Engineer: The target is an HK97 gp10 family phage protein from a Candidatus Melainabacteria bacterium, possibly just one domain of it: MTDDFEQALAFETLAASLKMDQKAAADMVEQLARMLNSCLPDSVEIKRGGNIFSKEKPVEQMTIKFDDSHYQIVKVSNGRYSAKHLKMVRGVALKTTEMPFDKCFNEIVENLAKMAENNAAARMALNKFVLG

The starting design is a 68-residue minibinder: LERVIRELERAAREGGDPRRALRDLYIAAFHLRRRFRRGEISPETFSRLLPRLQRLEEFLMERIRREN

Modelled complex:
């Protein structure tokens, strides 16, 4: 009796988790930004809002860069984010696709997990982000 | 999700590619934490399951280090 572990993991995990709590979205964006900026600064570009009197400078835009894919997350309003995937060839975005924030975030985690196969900094970032 | 974690532990014991197992572990850990934040997993359950993933991550990292 063959149990395809990878398919079972993906199916149950995706089915349970594709819907992200919008109230928690800002916290997860901030955590991801901090961890990537600390561990993979060359793979992230972050623009923060707020004025000089603000105690917090929230993430207004974040671009996460992988070899063939960039993901762009833009704050739309309090706790709401739009997301784009950019298909990259030789540093040029050939196609831009809007996608649900939950799907974008899941794809970012999967890309980091794949990168972590051969990259110690990516493993450290993921360890801090998900195992804390 | 506990079933997913048990399958991950079993696959790691079977000696598969530790880097792929680590990838799957991080994906599972992401979903465990997300469910906890949504209130779908009690703090008691989270406190029981998270250390299992942490121990498994240490085991897989040791195997990766030895292969280098």
């Amino acid at each position: 009796m063959t149990d395809d572990f990878e398919q079972a993991l993906a199916f149950e995990t995706l089915a349970a988790s594709l819907k992200m709590d919008q109230k928690a979205a800002a916290d997860m964006v901030e955590q991801l930004a901090r961890m990537l900026n600390s561990c993979l600064p060359d793979s992230v570009e972050i623009k923060r809002g707020g004025n000089i009197f603000s105690k917090e400078k929230p993430v207004e835009q974040m671009t996460i860069k992988f070899d063939d894919s960039h993901y762009q997350i833009v704050k739309v309003s309090n706790g709401r984010y739009s997301a784009k995937h950019l298909k990259m060839v030789r540093g040029v975005a050939l196609k831009t696709t809007e996608m649900p924030f939950d799907k974008c975030f899941n794809e970012i985690v999967e890309n980091l997990a794949k990168m972590a196969e051969n990259n110690a900094a990516a493993r450290m970032a993921l360890n801090k982000f998900v195992l804390g | 999700l506990e079933r997913v974690i048990r399958e991950l532990e079993r696959a790691a014991r079977e000696g598969g590619d530790p880097r792929r197992a680590l990838r799957d572990l991080y994906i599972a850990a992401f979903h465990l934490r997300r469910r906890f934040r949504r209130g779908e997993i009690s703090p008691e359950t989270f406190s029981r399951l998270l250390p299992r993933l942490q121990r498994l991550e240490e085991f897989l990292m040791e195997r990766i280090r030895r292969e280098n």

Where do they meet?

Analyst: On a mostly helical surface of the target. The binder's second helix lies across it, with F30 against target M28, F105, V109, F129 and V130. The first helix covers target F5 and L9, and the third meets target L131. All structures and outcomes here come from a structure prediction model, with no experimental check.

Engineer: What does the mutation G16E do, in the loop between the binder's first two helices?

Analyst: It is predicted to be tolerated, with no real change in rank. Neither glycine nor glutamate keeps a steady contact with the target, so the added charge has no obvious partner. The starting design remains the parent sequence.

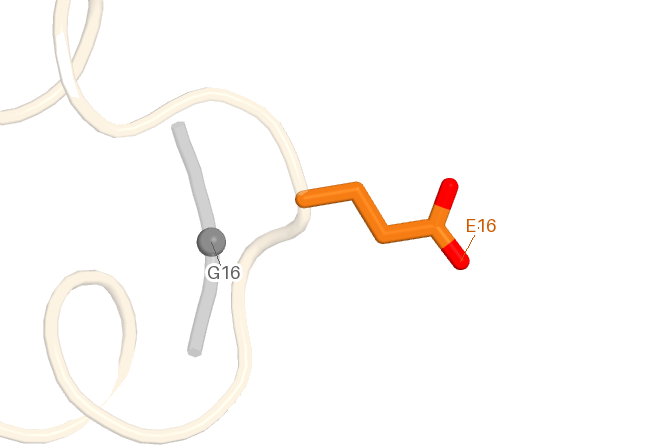
G16E, with no target residue near enough to draw; close-ups show the old side chain in gray, the new in orange and target residues in blue. The close-ups each come from a single predicted structure, whose polar contacts are dashed; the text goes by what most predictions agree on, which may be fewer bonds.

Engineer: And R38N, toward the end of the second helix?

Analyst: That is predicted to improve binding. The arginine hydrogen-bonds to the backbone of target K19, whereas the asparagine rests against target M20. A short, neutral side chain may fit this target loop better than a long, positive one. Binder H31 and R34 each lose a contact, but F30 gains one with target N106. R38N joins the parent sequence.

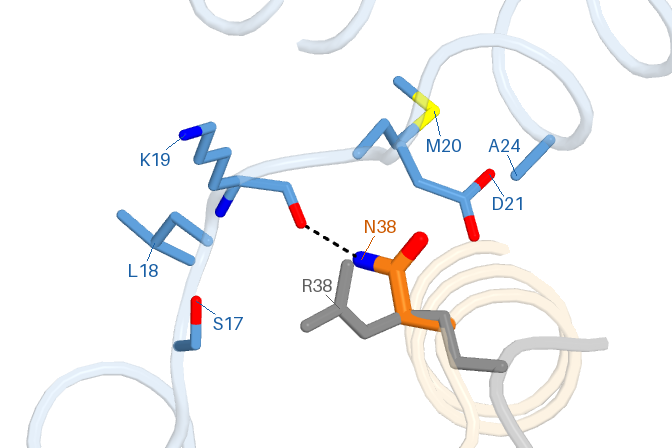
R38N beside target L18, K19, M20 and D21.

Engineer: How about E40L in the following loop, with L50V in the third helix?

Analyst: The variant ranks lower, and the model cannot place it reliably. In the parent, E40 only grazes target L18, while L50 lies against target L131. The shorter valine may weaken that hydrophobic contact, though either mutation could be responsible. Neither is kept.

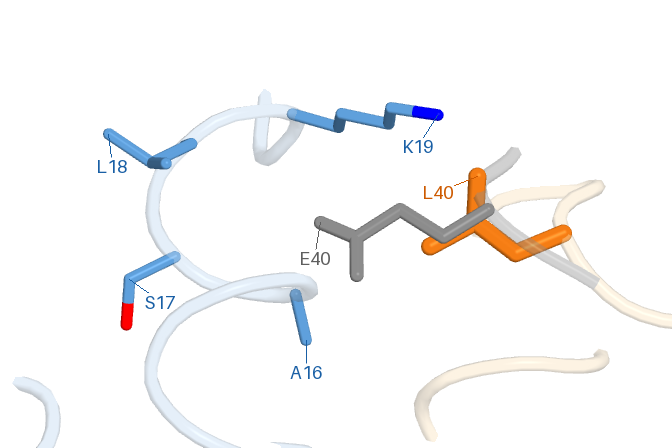
E40L near target A16, S17, L18 and K19.

Engineer: What if L1N, R23Y and L50F go in together?

Analyst: Predicted affinity decreases sharply, and no dependable pose emerges. Binder R23 normally lies along target A113, K114 and E117, forming a salt bridge with E117 that tyrosine cannot make. Phenylalanine might also crowd target L131, and L1N alters a residue whose backbone bonds to target E12. The causes can't be separated, and the parent stands.

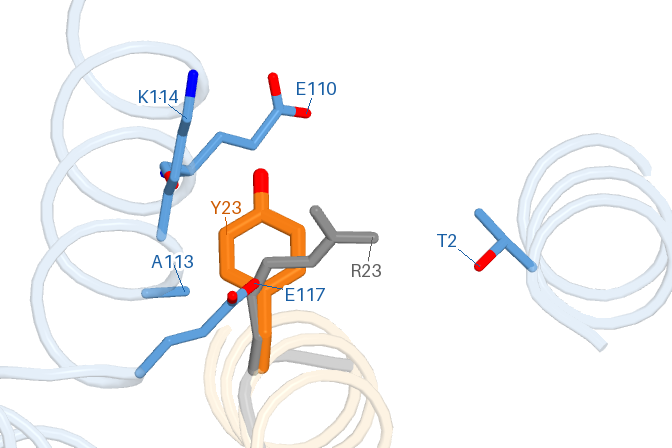
R23Y, laid onto the parent's pose, near target E110, A113, K114 and E117.

Engineer: What about R3A in the first helix and L22E in the second?

Analyst: The pair is computed to be unfavorable and is dropped. Binder R3 rests on target A8, and L22 on target R123. Glutamate might seem a natural partner for arginine, but leucine may be serving as a nonpolar surface for its long stem. With the new binding mode uncertain and two mutations involved, that is only a guess.

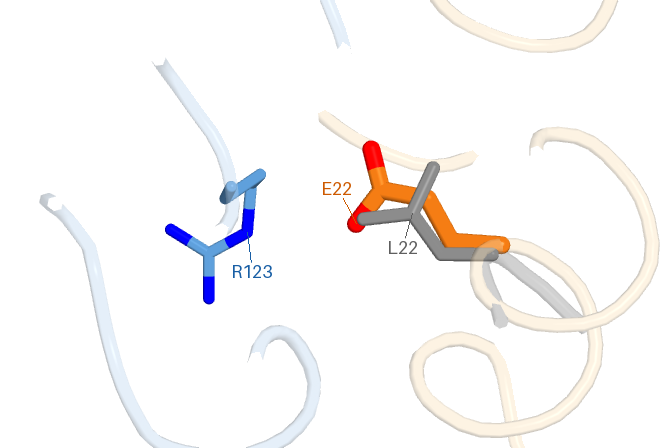
L22E beside target R123.

Engineer: How does the combination of R3D, R23F and R34S fare?

Analyst: It ranks level with the parent, which stays. The binder shifts: F23 lies against target T13, N106, V109 and E110, while binder R19 takes over the salt bridge to target E117. S34 leaves target M20 for M28 and a hydrogen bond to target D27, and D3 loses touch with target A8. The new contacts seem to offset the lost ones.

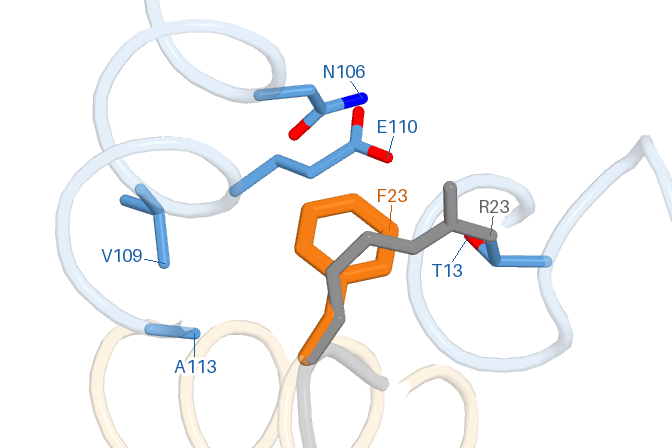
R23F, with the old binder laid onto the new pose, near target T13, N106, V109 and E110.

Engineer: And E7Q, H31E and R34K?

Analyst: Together they are predicted to impair binding, so none is retained. E7Q removes a negative charge near target D4, which sounds helpful. But H31E puts an acid where histidine skims target N106, and R34K replaces an arginine that leans on target M20. Without a trustworthy pose, the contacts don't reveal the cause.

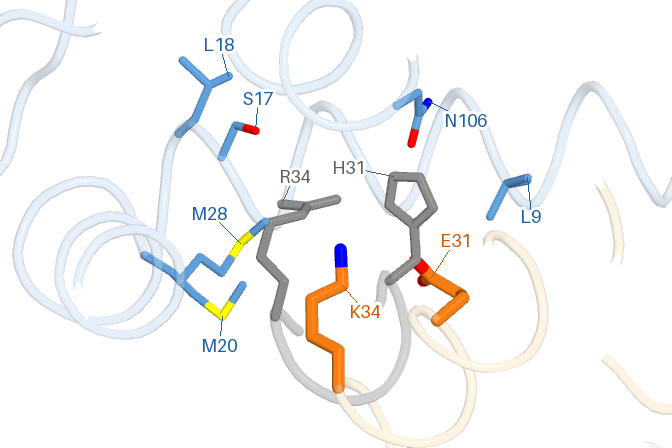
R34K and H31E near target L9, M20, M28 and N106.

Engineer: What happens with L25Y and R34L, both in the second helix?

Analyst: Predicted affinity is about the same, and the parent is unchanged. The pose moves, and L34 meets target M28 instead of M20, a reasonable hydrophobic pairing. Position 25 stays marginal, trading a faint contact with target L131 for one with V130. Again, binder R19 replaces R23 in the salt bridge to target E117.

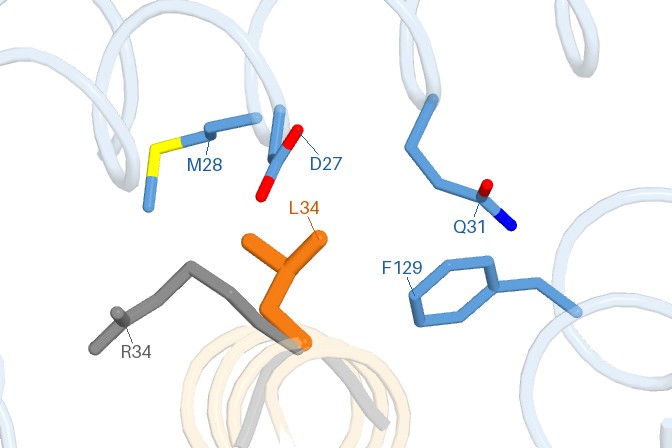
R34L, with the old binder laid onto the new pose, near target D27, M28, Q31 and F129.

Engineer: What about F30Y with R37A, in the same helix?

Analyst: This variant ranks higher and becomes the parent sequence. Y30 keeps the ring against target M28, F105, N106 and V109 and adds a hydrogen bond to N106, although it loses F129 and V130. Tyrosine plausibly suits a hydrophobic patch with a polar edge. A37 gives up arginine's salt bridge to target D27 and hydrogen bond to Q31, while binder R34 gains a salt bridge to target D102. The credit belongs to the pair.

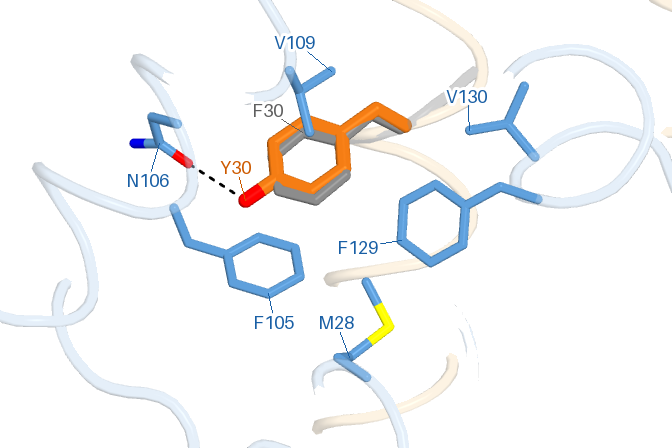
F30Y among target M28, F105, N106, V109, F129 and V130.

Engineer: And L1M at the binder's N-terminus, with H31Y?

Analyst: They are predicted to be advantageous, and both carry forward. Methionine makes the same contacts with target E12 as leucine. The visible difference is at 31: histidine rests on target L9, whereas tyrosine reaches target T13 and N106 and hydrogen-bonds to E110. That longer reach is the likelier explanation, though H31Y is not tried alone.

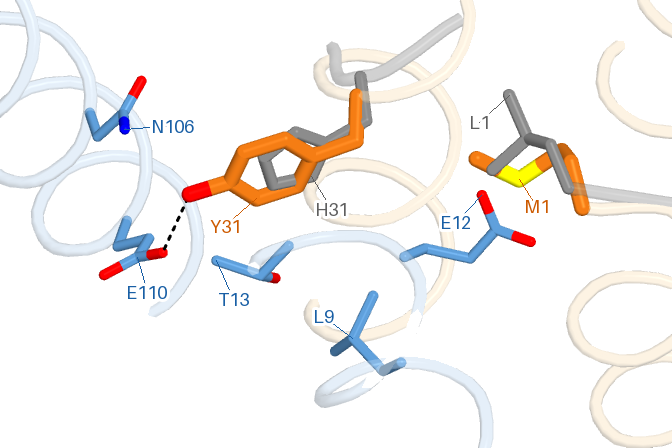
H31Y and L1M near target L9, E12, T13, N106 and E110.

Engineer: What do R23I, Y30G and L53F do together?

Analyst: They are predicted to be severely damaging, leaving no well-defined complex. Glycine removes the ring and its hydrogen bond to target N106, and tends to destabilize helices. Isoleucine cannot form the salt bridge to target E117, and phenylalanine adds bulk where leucine just brushes target L131. Any of these could contribute, and all are discarded.

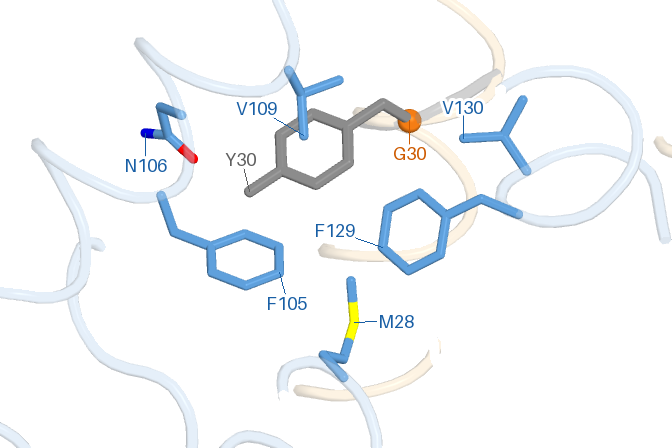
Y30G, laid onto the parent's pose, among target M28, F105, N106 and V109.

Engineer: What about R23S alone?

Analyst: It ranks far lower and is dropped. The model finds no convincing placement. Serine is too short to lie along target A113 and K114, and has no charge for E117. Since the earlier variant containing R23F holds its rank in a shifted pose, lost contact surface may matter as well as lost charge.

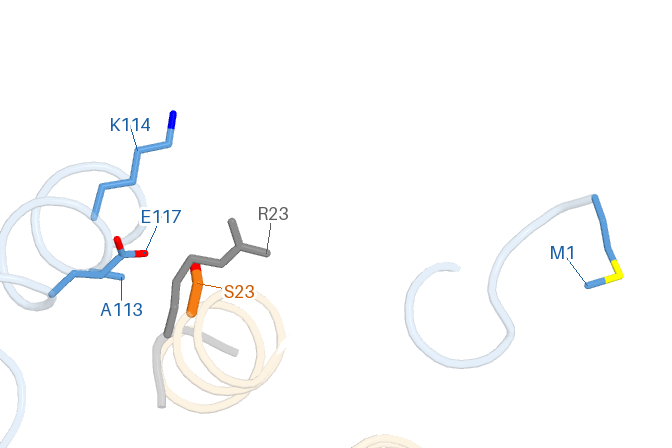
R23S near target A113, K114 and E117.

Engineer: How about L22I, D24N and E40S?

Analyst: Predicted affinity increases, making this the new parent sequence. I22 sits against target R123, which leucine by now hardly reaches. N24 keeps the contact with target F5 while removing a charge beside that nonpolar ring, and S40 only skirts target A15 and L18. Binder Y26 and N38 also gain hydrogen bonds to the backbone of target R123 and A15, respectively. Several small adjustments may be adding up.

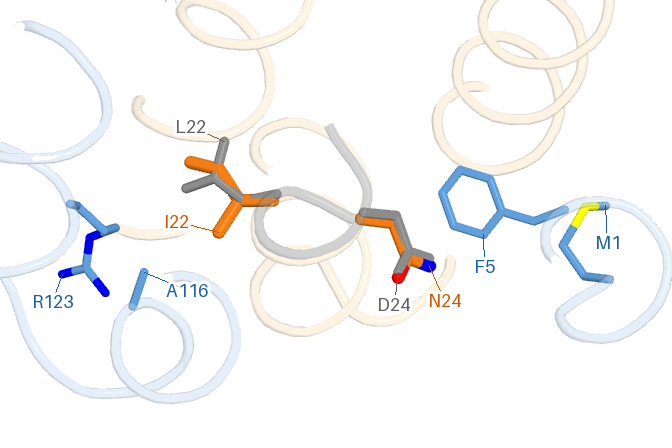
D24N and L22I near target F5, A116 and R123.

Engineer: What does G16E do in this background?

Analyst: It is computed to be neutral, as before. Neither residue has a lasting contact with the target, so the position appears to contribute little to the interface. The parent keeps its glycine.

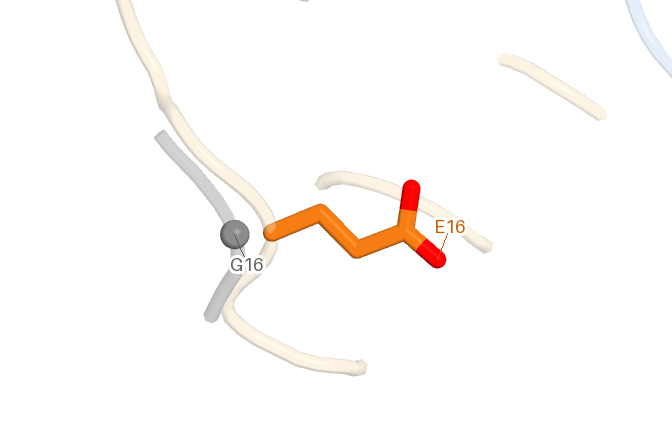
G16E, with no target residue close enough to be drawn.

Engineer: And E7I combined with R23S?

Analyst: That is predicted to impair binding greatly, and the parent stays. Isoleucine removes the like-charge pairing with target D4, but serine again forfeits the contacts with target A113, K114 and E117, and the pose is unresolved. R23S could account for the drop by itself, so this says little about E7I.

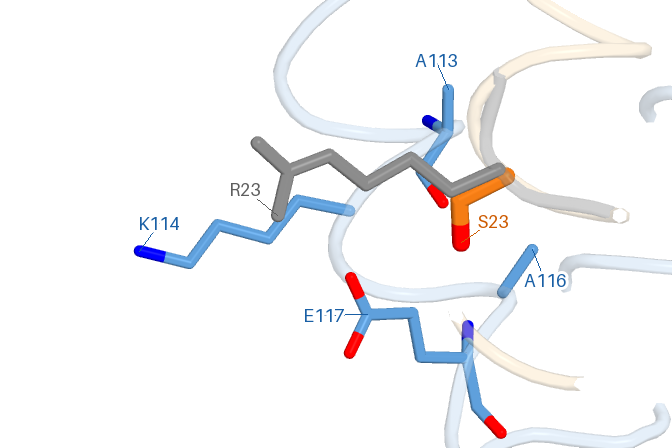
R23S, laid onto the parent's pose, near target A113, K114, A116 and E117.

Engineer: What about L53V, in the third helix?

Analyst: It is computed to be strongly unfavorable and is not kept. The local contacts don't explain this, since valine sits against target L131, which leucine scarcely meets. Elsewhere, binder I22 loses target R123 and Y26 loses target A116, while other contacts form. Perhaps the smaller, branched side chain disturbs how the binder's helices fit together.

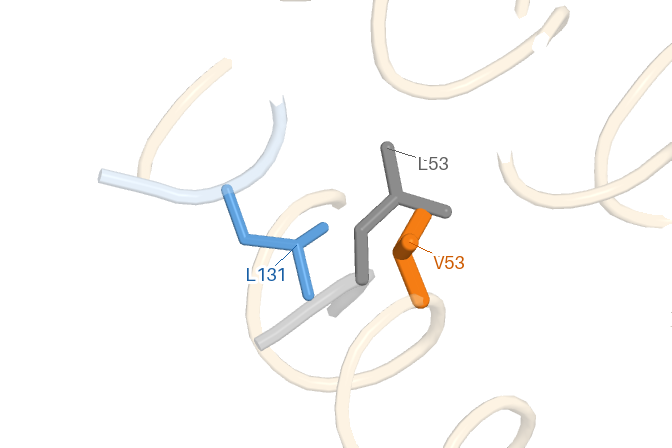
L53V beside target L131.

Engineer: And Y26Q, in the second helix?

Analyst: Predicted affinity decreases steeply, so tyrosine stays. Its ring lies against target A116, R123, L126 and L131, and it hydrogen-bonds to the backbone of R123. Glutamine can form hydrogen bonds too, but probably cannot replace that broad surface. The model gives this variant no firm position on the target.

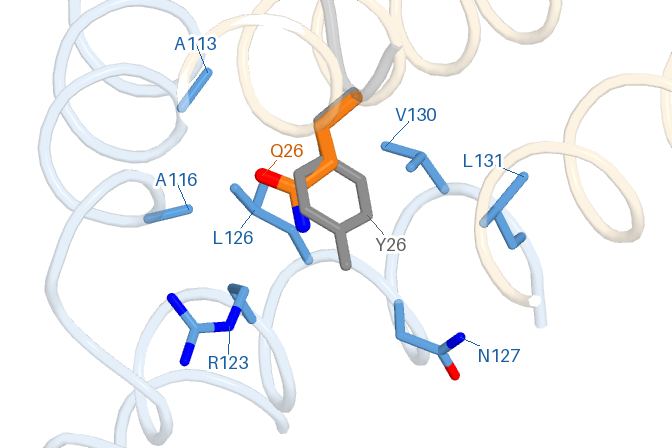
Y26Q, laid onto the parent's pose, among target A116, R123, L126 and L131.

Engineer: What about V4T in the first helix and A21T in the second?

Analyst: They are predicted to be tolerated, with no clear gain, and are not adopted. Valine touches target F5 and A8; the similarly shaped threonine keeps F5 and hydrogen-bonds to the backbone of A8. Position 21 has no consistent target contact either way.

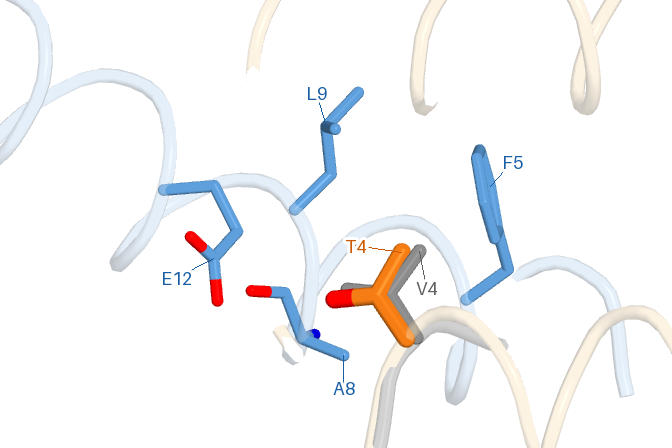
V4T near target F5, A8, L9 and E12.

Engineer: Which design comes out best overall?

Analyst: The one carrying L1M, L22I, D24N, F30Y, H31Y, R37A, R38N and E40S. It ranks far higher than the start, with a confidently predicted interface: MERVIRELERAAREGGDPRRAIRNLYIAAYYLRRRFANGSISPETFSRLLPRLQRLEEFLMERIRREN

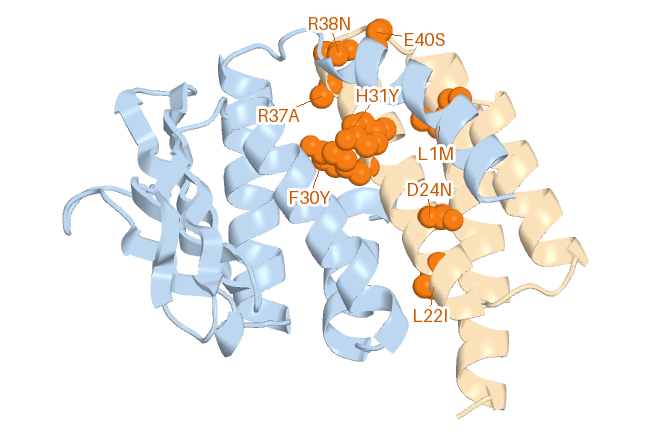
The final complex, with the target in pale blue, the binder in pale orange and the side chains that differ from the start as orange spheres.

Engineer: So what does this target want from a binder?

Analyst: The predictions favor a central helix with large side chains that combine packing and polar bonds. Binder Y26 covers target A116, R123, L126 and L131, and R23 lies along target A113 and K114 to pair with E117. Single mutations support both. Tyrosines at 30 and 31, hydrogen-bonding to target N106 and E110, also look favorable, although each arrives with another mutation.

Around that core, the predictions favor a short polar residue at 38 against the target's L18 to M20 loop, and leucine at 53. The best design also keeps nonpolar side chains at 22 by target R123, at 50 by target L131, and at 4 and 8 by target F5. Position 16 accepts glycine or glutamate, and 34 can vary in some combinations, with a shift in pose.

The clearest things to avoid are serine at 23, glutamine at 26 and valine at 53. Glycine at 30, glutamate at 22 or 31, and replacements for L50 are suspect too, but appear only alongside other mutations.